Q: The starting design is a 73-residue minibinder against a bacterial DUF4399 domain-containing protein.

Target: MNMINCTQRFSLGFILAASMVTGAHGATPAPDGASVYFVTPLDGQTVSAPVTVRYGLEGMGVAPAGVEREGTGHHHLLVDVDEMPAMDEPIPADEHHIHFGGGQTQTTLELEPGEHTLQLLVGDHLHVPHEPPVMSEKITITVE

Starting design: MDYYRAIMEIIREYEGADDPELRRELRRIREAAEEVHRRGDTPRLQNILEYLYEMLLIAVKRYLERVRRRRRQ

Computed backbone of the complex, before any changes:
């Protein structure tokens, strides 16, 4: 119980991000036809830990956080997230929200055995989702 | 990169700035970074520190832009 409360305090990034967004102009537009997707794992796949997650981006270019360039973004990976973050604030970073601000297109995850969900969401140069949001379907995997 | 050390060095450099918005962001980022650092040194915690470092750079960049604008008025 106490550890869960301490973990929620790590979401201070939401507050910092919200302040910066409220001082910014409107949301970054997503290019028509933009899509984000998993290369691996596949929905329903059974995998062993550590889990290699590879993801891509179509209709947009990958750029590091902080680099403002039309038609670009970077990946955020949501692990076991039931509710999507607010779409008008920076995507948080915590144990369940992993960002790839350097433009990385793969990672490895240490996940406990059992079912897990994964979902991708693209952030702009300020870690804010585009409008409309560029997000993948939520996939479910089983870790042995 | 030692993101915690880098964050604290930048905060020390700018904490005397006469800009309430920057001071507020520095305080929030310091508090978050100290909490993350206290919890340990796992890849996920390092990812959070990297995020905080990136947010800090954005805050500083915006502050410097405000200073430049004020000097041009």
């Amino acid at each position: 119980m106490n550890m869960i409360n301490c973990t929620q305090r790590f979401s201070l990034g939401f507050i910092l991000a919200a302040s910066m967004v409220t001082g910014a102009h409107g949301a970054t537009p997503a290019p028509d036809g933009a899509s984000v997707y998993f290369v691996t794992p596949l929905d329903g796949q059974t995998v062993s830990a550590p889990v290699t997650v590879r993801y891509g981006l179509e209709g947009m270019g990958v750029a590091p956080a902080g680099v403002e360039r039309e038609g670009t973004g970077h990946h955020h990976l949501l692990v076991d997230v039931d509710e999507m973050p607010a779409m008008d604030e920076p995507i948080p970073a915590d144990e369940h929200h992993i960002h790839f601000g350097g433009g990385q297109t793969q990672t490895t995850l240490e996940l406990e055995p059992g079912e897990h969900t994964l979902q991708l969401l693209v952030g702009d140069h300020l870690h804010v989702p585009h409008e409309p949001p560029v997000m993948s379907e939520k996939i479910t995997i089983t870790v042995e | 990169m030692d993101y915690y050390r880098a964050i604290m060095e930048i905060i020390r450099e700018y904490e005397g700035a006469d800009d309430p918005e920057l001071r507020r962001e520095l305080r929030r980022i310091r508090e978050a970074a100290e909490e993350v650092h206290r919890r340990g040194d796992t890849p996920r915690l390092q990812n959070i520190l990297e995020y905080l470092y990136e947010m800090l750079l954005i805050a500083v960049k915006r502050y410097l832009e405000r200073v430049r604008r004020r000097r041009r008025q």

How does it sit?

A: Its third helix lies across the target's Ala93, His99, Leu126 and His127, while its second meets a target helix around Ser19. All structures and binding effects here come from computation, not measurement.

Q: Binder Ile48, in the third helix, touches target Ala93 and Asp94. Would I48V improve the design?

A: Yes, a predicted improvement, and it is kept. Val48 retains Asp94, and binder Arg44 gains a hydrogen bond to target Glu110's backbone. A smaller side chain may let the helix settle better.

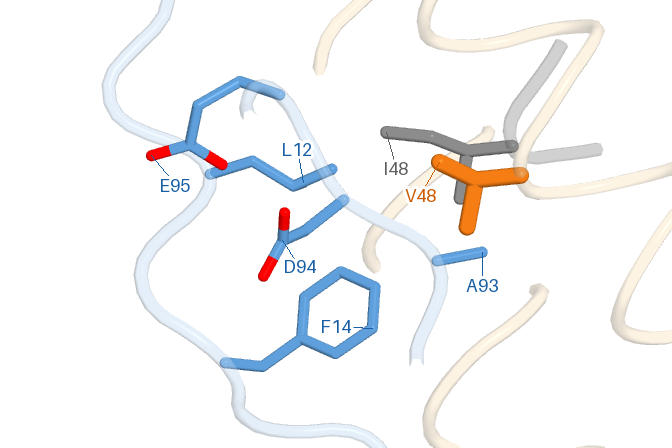
I48V, with the old side chain gray, the new one orange, and target residues including Ala93 and Asp94 blue. Dashes in these pictures mark polar contacts in a single prediction; the text follows the consensus of the predictions, so the two can differ.

Q: Binder Tyr51 hydrogen-bonds to target Ile91's backbone and lies against Pro92, Ala93, His99 and His127. What is the net effect of Y51S?

A: A large loss in predicted binding, with no reliable placement of the binder. Serine is probably too small to fill this pocket.

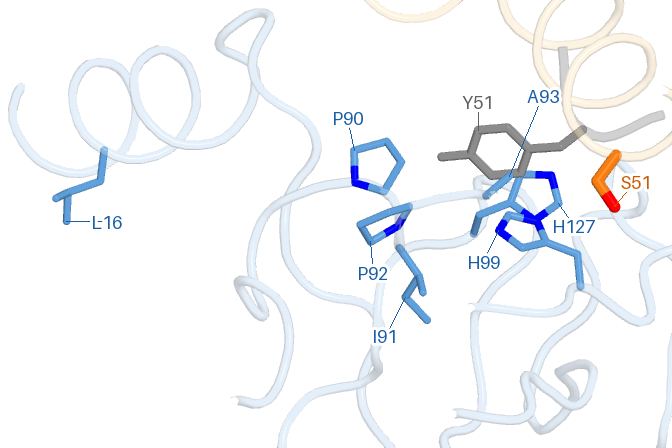
Y51S beside target Ile91, His99 and His127.

Q: Binder Leu45 grazes target Leu12. How does L45F stack up against the best design so far?

A: Behind it, as modelled. Phe45 finds no stable contact, and binder Arg44 loses its bond to target Glu110. The ring seems to add bulk without a partner.

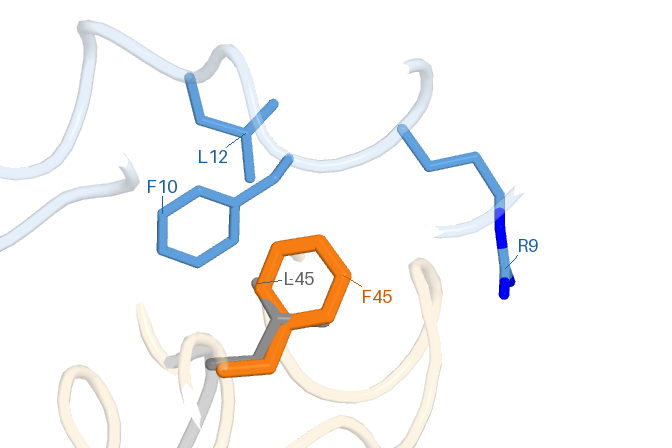
L45F near target Phe10 and Leu12.

Q: Binder Glu25, in the second helix, touches target Met20. Binder Arg44 touches target Ile98 and bonds to the backbones of Glu95 and Glu110. Would E25Q+R44W help?

A: Yes, the prediction improves, and both swaps carry forward. Trp44 rests on target Asp94 and Glu95, while Gln25 only brushes Met20. The broad ring may suit that loop, but neither swap can be credited alone.

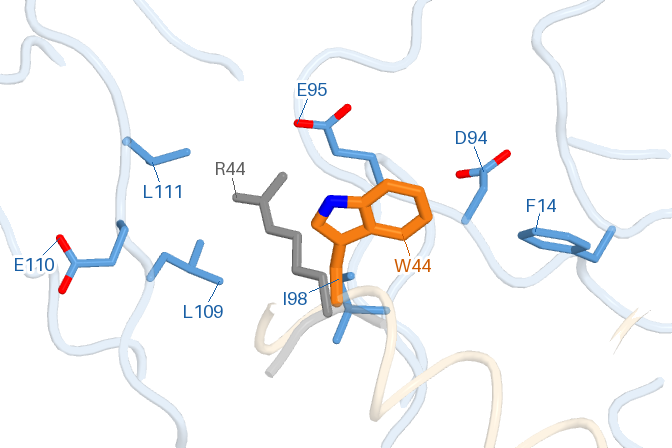
R44W with target Asp94, Glu95 and Glu110.

Q: Binder Arg28 hydrogen-bonds to target Ser19. What does R28A do overall?

A: It gives a net gain in predicted binding and is kept. The binder shifts: Ala28 meets target Ala17, binder Arg24 reaches target Met20, and binder Gln25 bonds to that methionine's backbone. Removing the long side chain probably lets the helices nest closer.

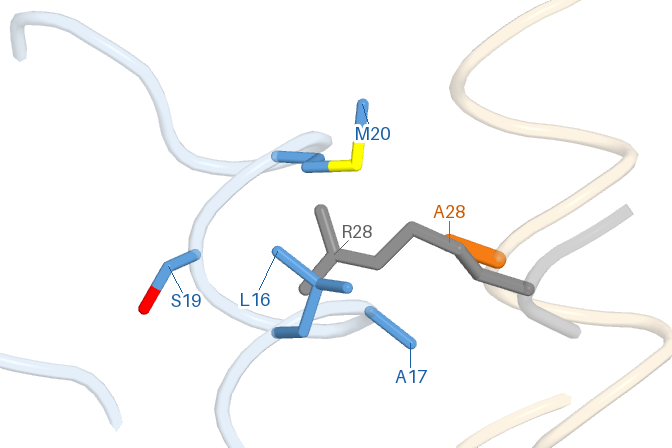
R28A facing target Ala17, Ser19 and Met20.

Q: Binder Glu35 leans on target Phe10. How does E35I compare with the best design so far?

A: Roughly level in the prediction, so Glu35 stays. Isoleucine also touches Phe10, but binder Arg39 loses its bond to target Cys6's backbone, perhaps offsetting any hydrophobic benefit.

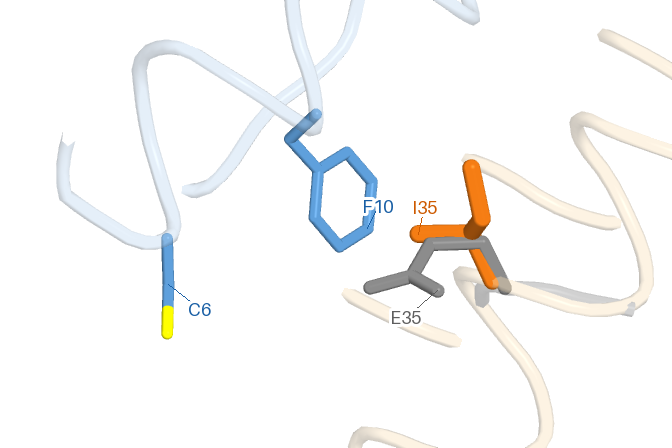
E35I beside target Cys6 and Phe10.

Q: Binder Glu50 sits against target His99. Would E50L be an improvement?

A: No, a large predicted setback. Leucine still touches His99, so the contacts don't explain it; the lost charge may matter.

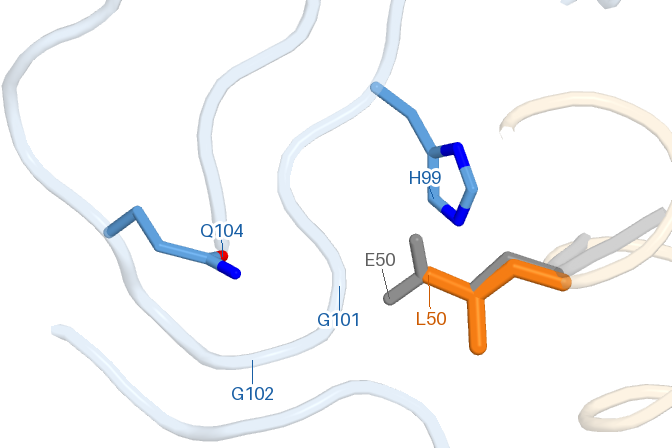
E50L near target His99, Gly101 and Gly102.

Q: Binder Glu54 touches target Ala65 and hydrogen-bonds to His99 and His127. What is the net effect of E54S?

A: A loss in computed binding. Ser54 keeps only the His127 bond, apparently being too short to bridge the histidines.

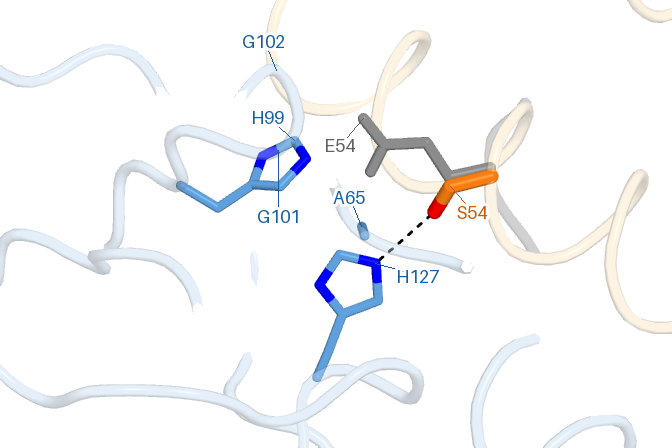
E54S with target Ala65, His99 and His127.

Q: Binder Tyr51 fills its pocket, now touching target Phe14 too. Binder Arg62 bonds to target Val21's backbone and touches Leu126. Where does Y51H+R62Q stand?

A: Far behind in the prediction, with no dependable pose. Histidine may lack tyrosine's reach, though either swap could be responsible.

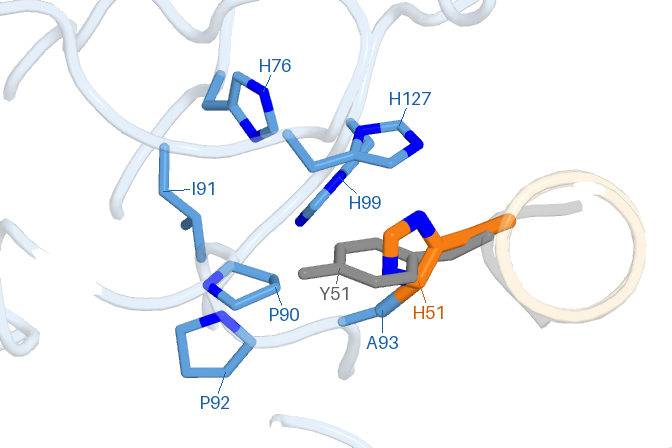
Y51H among target Ile91, Ala93, His99 and His127.

Q: Binder Ala32 skims target Gly13, Phe14 and Ala17. Would A32Q improve things?

A: No, it is predicted to be a lateral change and isn't kept. Gln32 presses against those residues and bonds to Gly13's backbone, but binder Arg39's bond to target Cys6 disappears. Gains and losses may cancel.

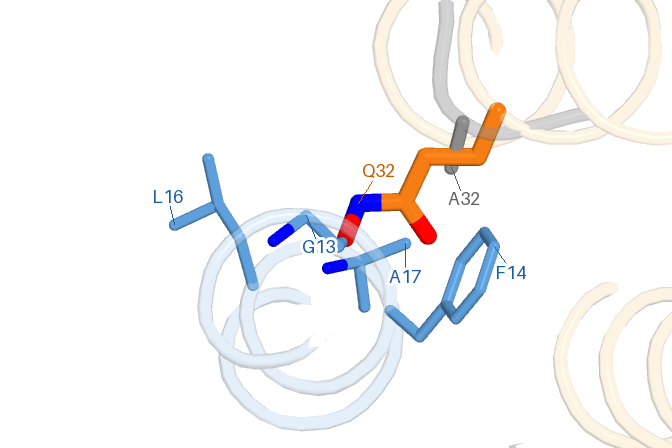
A32Q facing target Gly13, Phe14 and Ala17.

Q: Binder Trp44 touches target Phe10, Asp94 and Glu95. What does W44M do on balance?

A: It weakens predicted binding. Methionine keeps those partners, but binder Asn47 loses contact with target Ile98. A rigid ring may support this region better than a flexible chain.

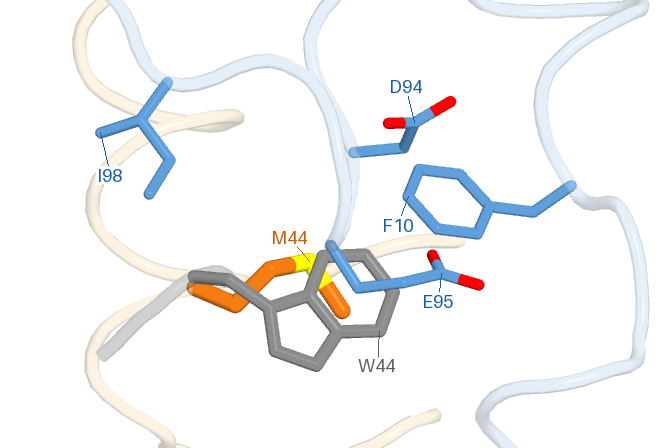
W44M beside target Phe10, Asp94 and Glu95.

Q: Binder Tyr51 combines packing with its bond to target Ile91. How does the Y51M mutant stack up?

A: Behind the best design so far, as computed. Met51 touches target Phe14, His76, Ala93, His99 and His127, but loses Ile91. Hydrophobic bulk seems to do only part of tyrosine's job.

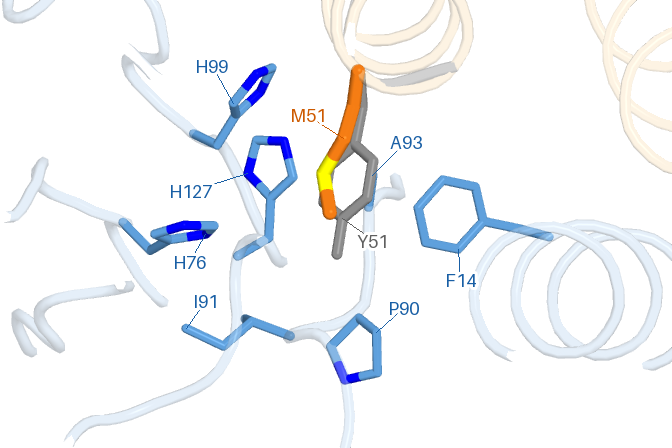
Y51M among target Phe14, His76, Ile91 and His99.

Q: Binder Gln25 holds target Met20 and Val21, while binder Trp44 spans target Phe10, Asp94 and Glu95. Would restoring the original residues with Q25E+W44R help?

A: No, a large predicted setback. Glu25 moves to target Ser19, and Arg44 bonds again to the backbones of target Glu95 and Glu110. The binder shifts, its Ala28 leaving target Ala17, which suggests that this fit depends on Gln25, Trp44 or both.

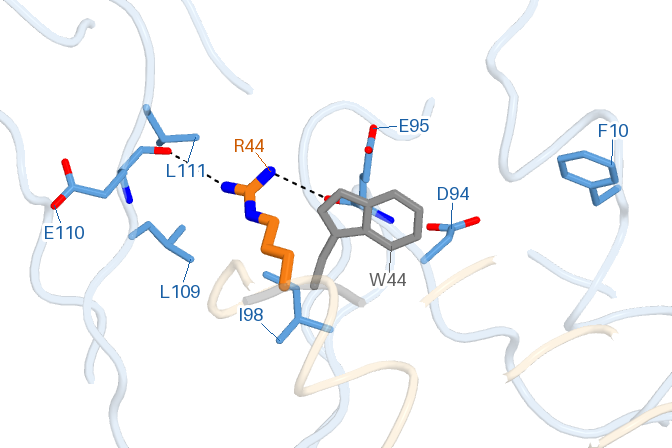
W44R with target Phe10, Glu95 and Glu110.

Q: Binder Gln25 hydrogen-bonds to target Met20's backbone. What is the net effect of Q25F?

A: A loss in modelled binding. Phe25 touches target Ala17, Met20 and Val21, but its ring cannot hydrogen-bond, a likely cost. Binder Tyr51 also loses packing against target Phe14 and Ile91.

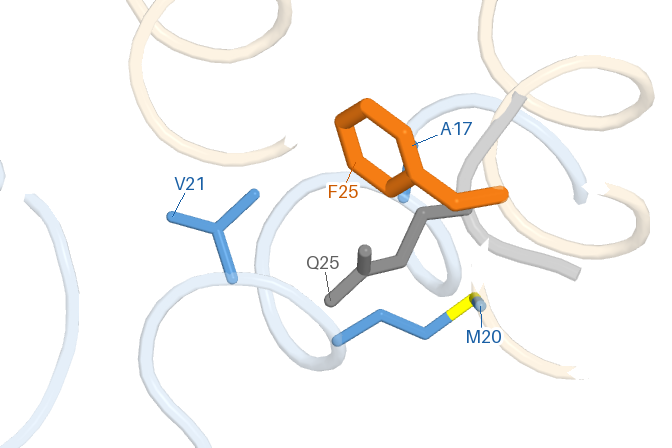
Q25F facing target Ala17, Met20 and Val21.

Q: Binder Ile58 nestles among target Val21, Gly66 and Leu126. How does I58Q compare?

A: It falls behind in the prediction. Gln58 bonds to Gly66's backbone and keeps Leu126, but loses Val21. This greasy patch probably prefers a nonpolar partner.

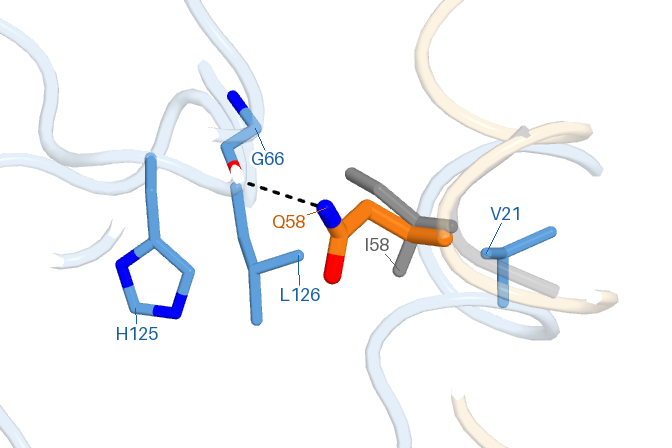
I58Q among target Val21, Gly66 and Leu126.

Q: Binder Gln25 both packs and bonds at target Met20. Would Q25R improve on it?

A: No, a predicted setback. Arg25 keeps the bond but loses the packing, and binder Arg24 and Ala28 lose their hold on the target helix. Arginine may be too long for this close fit.

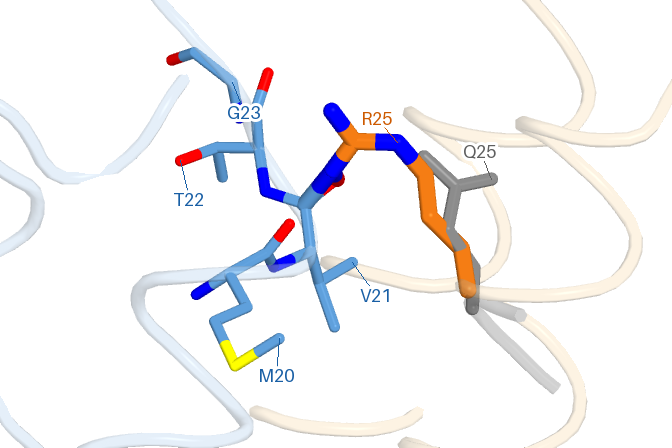
Q25R near target Met20 and Val21.

Q: Binder Glu54 bridges target His99 and His127. What does E54Y do overall?

A: Predicted binding drops sharply, and no trustworthy pose emerges. The bulky, neutral ring probably cannot reproduce the carboxylate's bridge.

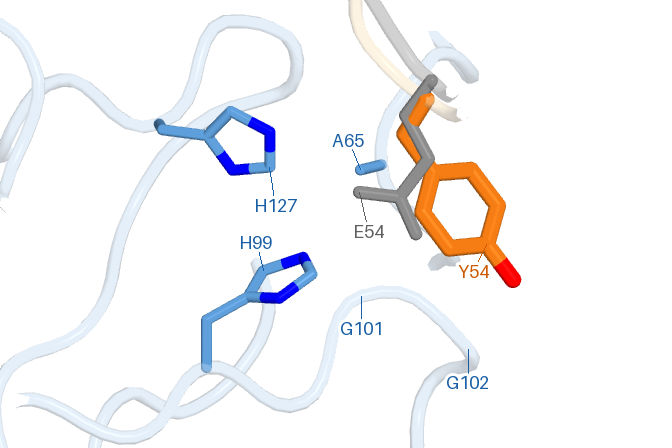
E54Y beside target Ala65, His99 and His127.

Q: Binder Gln25 bonds to target Met20, and binder Glu54 to those target histidines. How does Q25V+E54N stack up?

A: Far behind, as modelled. Val25 touches Met20 and Asn54 touches target Ala65, but the hydrogen bonds vanish at both positions. That likely explains the drop, though the swaps' shares can't be separated.

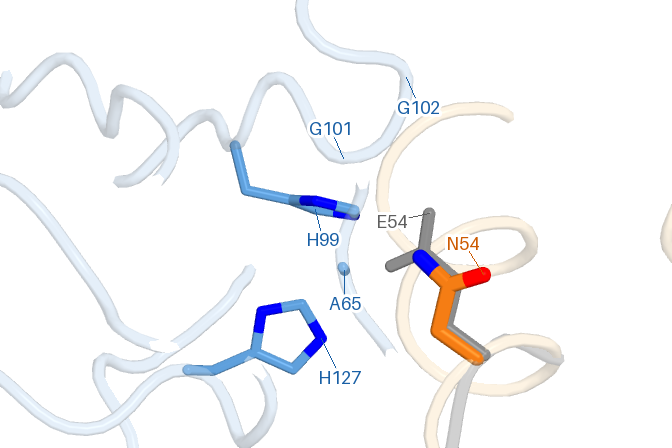
E54N with target Ala65, His99 and His127.

Q: Which design is best overall?

A: The E25Q+R28A+R44W+I48V mutant, predicted to bind far better than the start, with a confidently modelled interface.

Its sequence: MDYYRAIMEIIREYEGADDPELRRQLRAIREAAEEVHRRGDTPWLQNVLEYLYEMLLIAVKRYLERVRRRRRQ

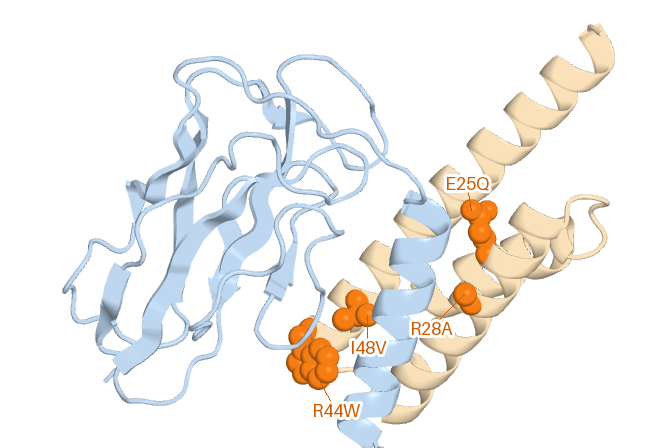
The final complex, with the target pale blue, the binder pale orange, and side chains that differ from the start as orange spheres.

Q: What does this target want from a binder?

A: The predictions favor a third helix with Tyr51 filling the pocket and bonding to target Ile91, and Glu54 bridging target His99 and His127. Around them, the binder does best with glutamate at 50, a broad aromatic at 44, compact valine at 48 and a nonpolar residue at 58.

On the second helix, they favor small Ala28 against target Ala17, and Gln25, which both packs and hydrogen-bonds at target Met20.

They disfavor shrinking the binder's Tyr51, replacing Glu50 with leucine, giving up the carboxylate at 54, adding bulk at 28 or 45, and sacrificing either packing or the hydrogen bond at 25. A new hydrogen bond, as at 32 or 58, need not help when other contacts are lost.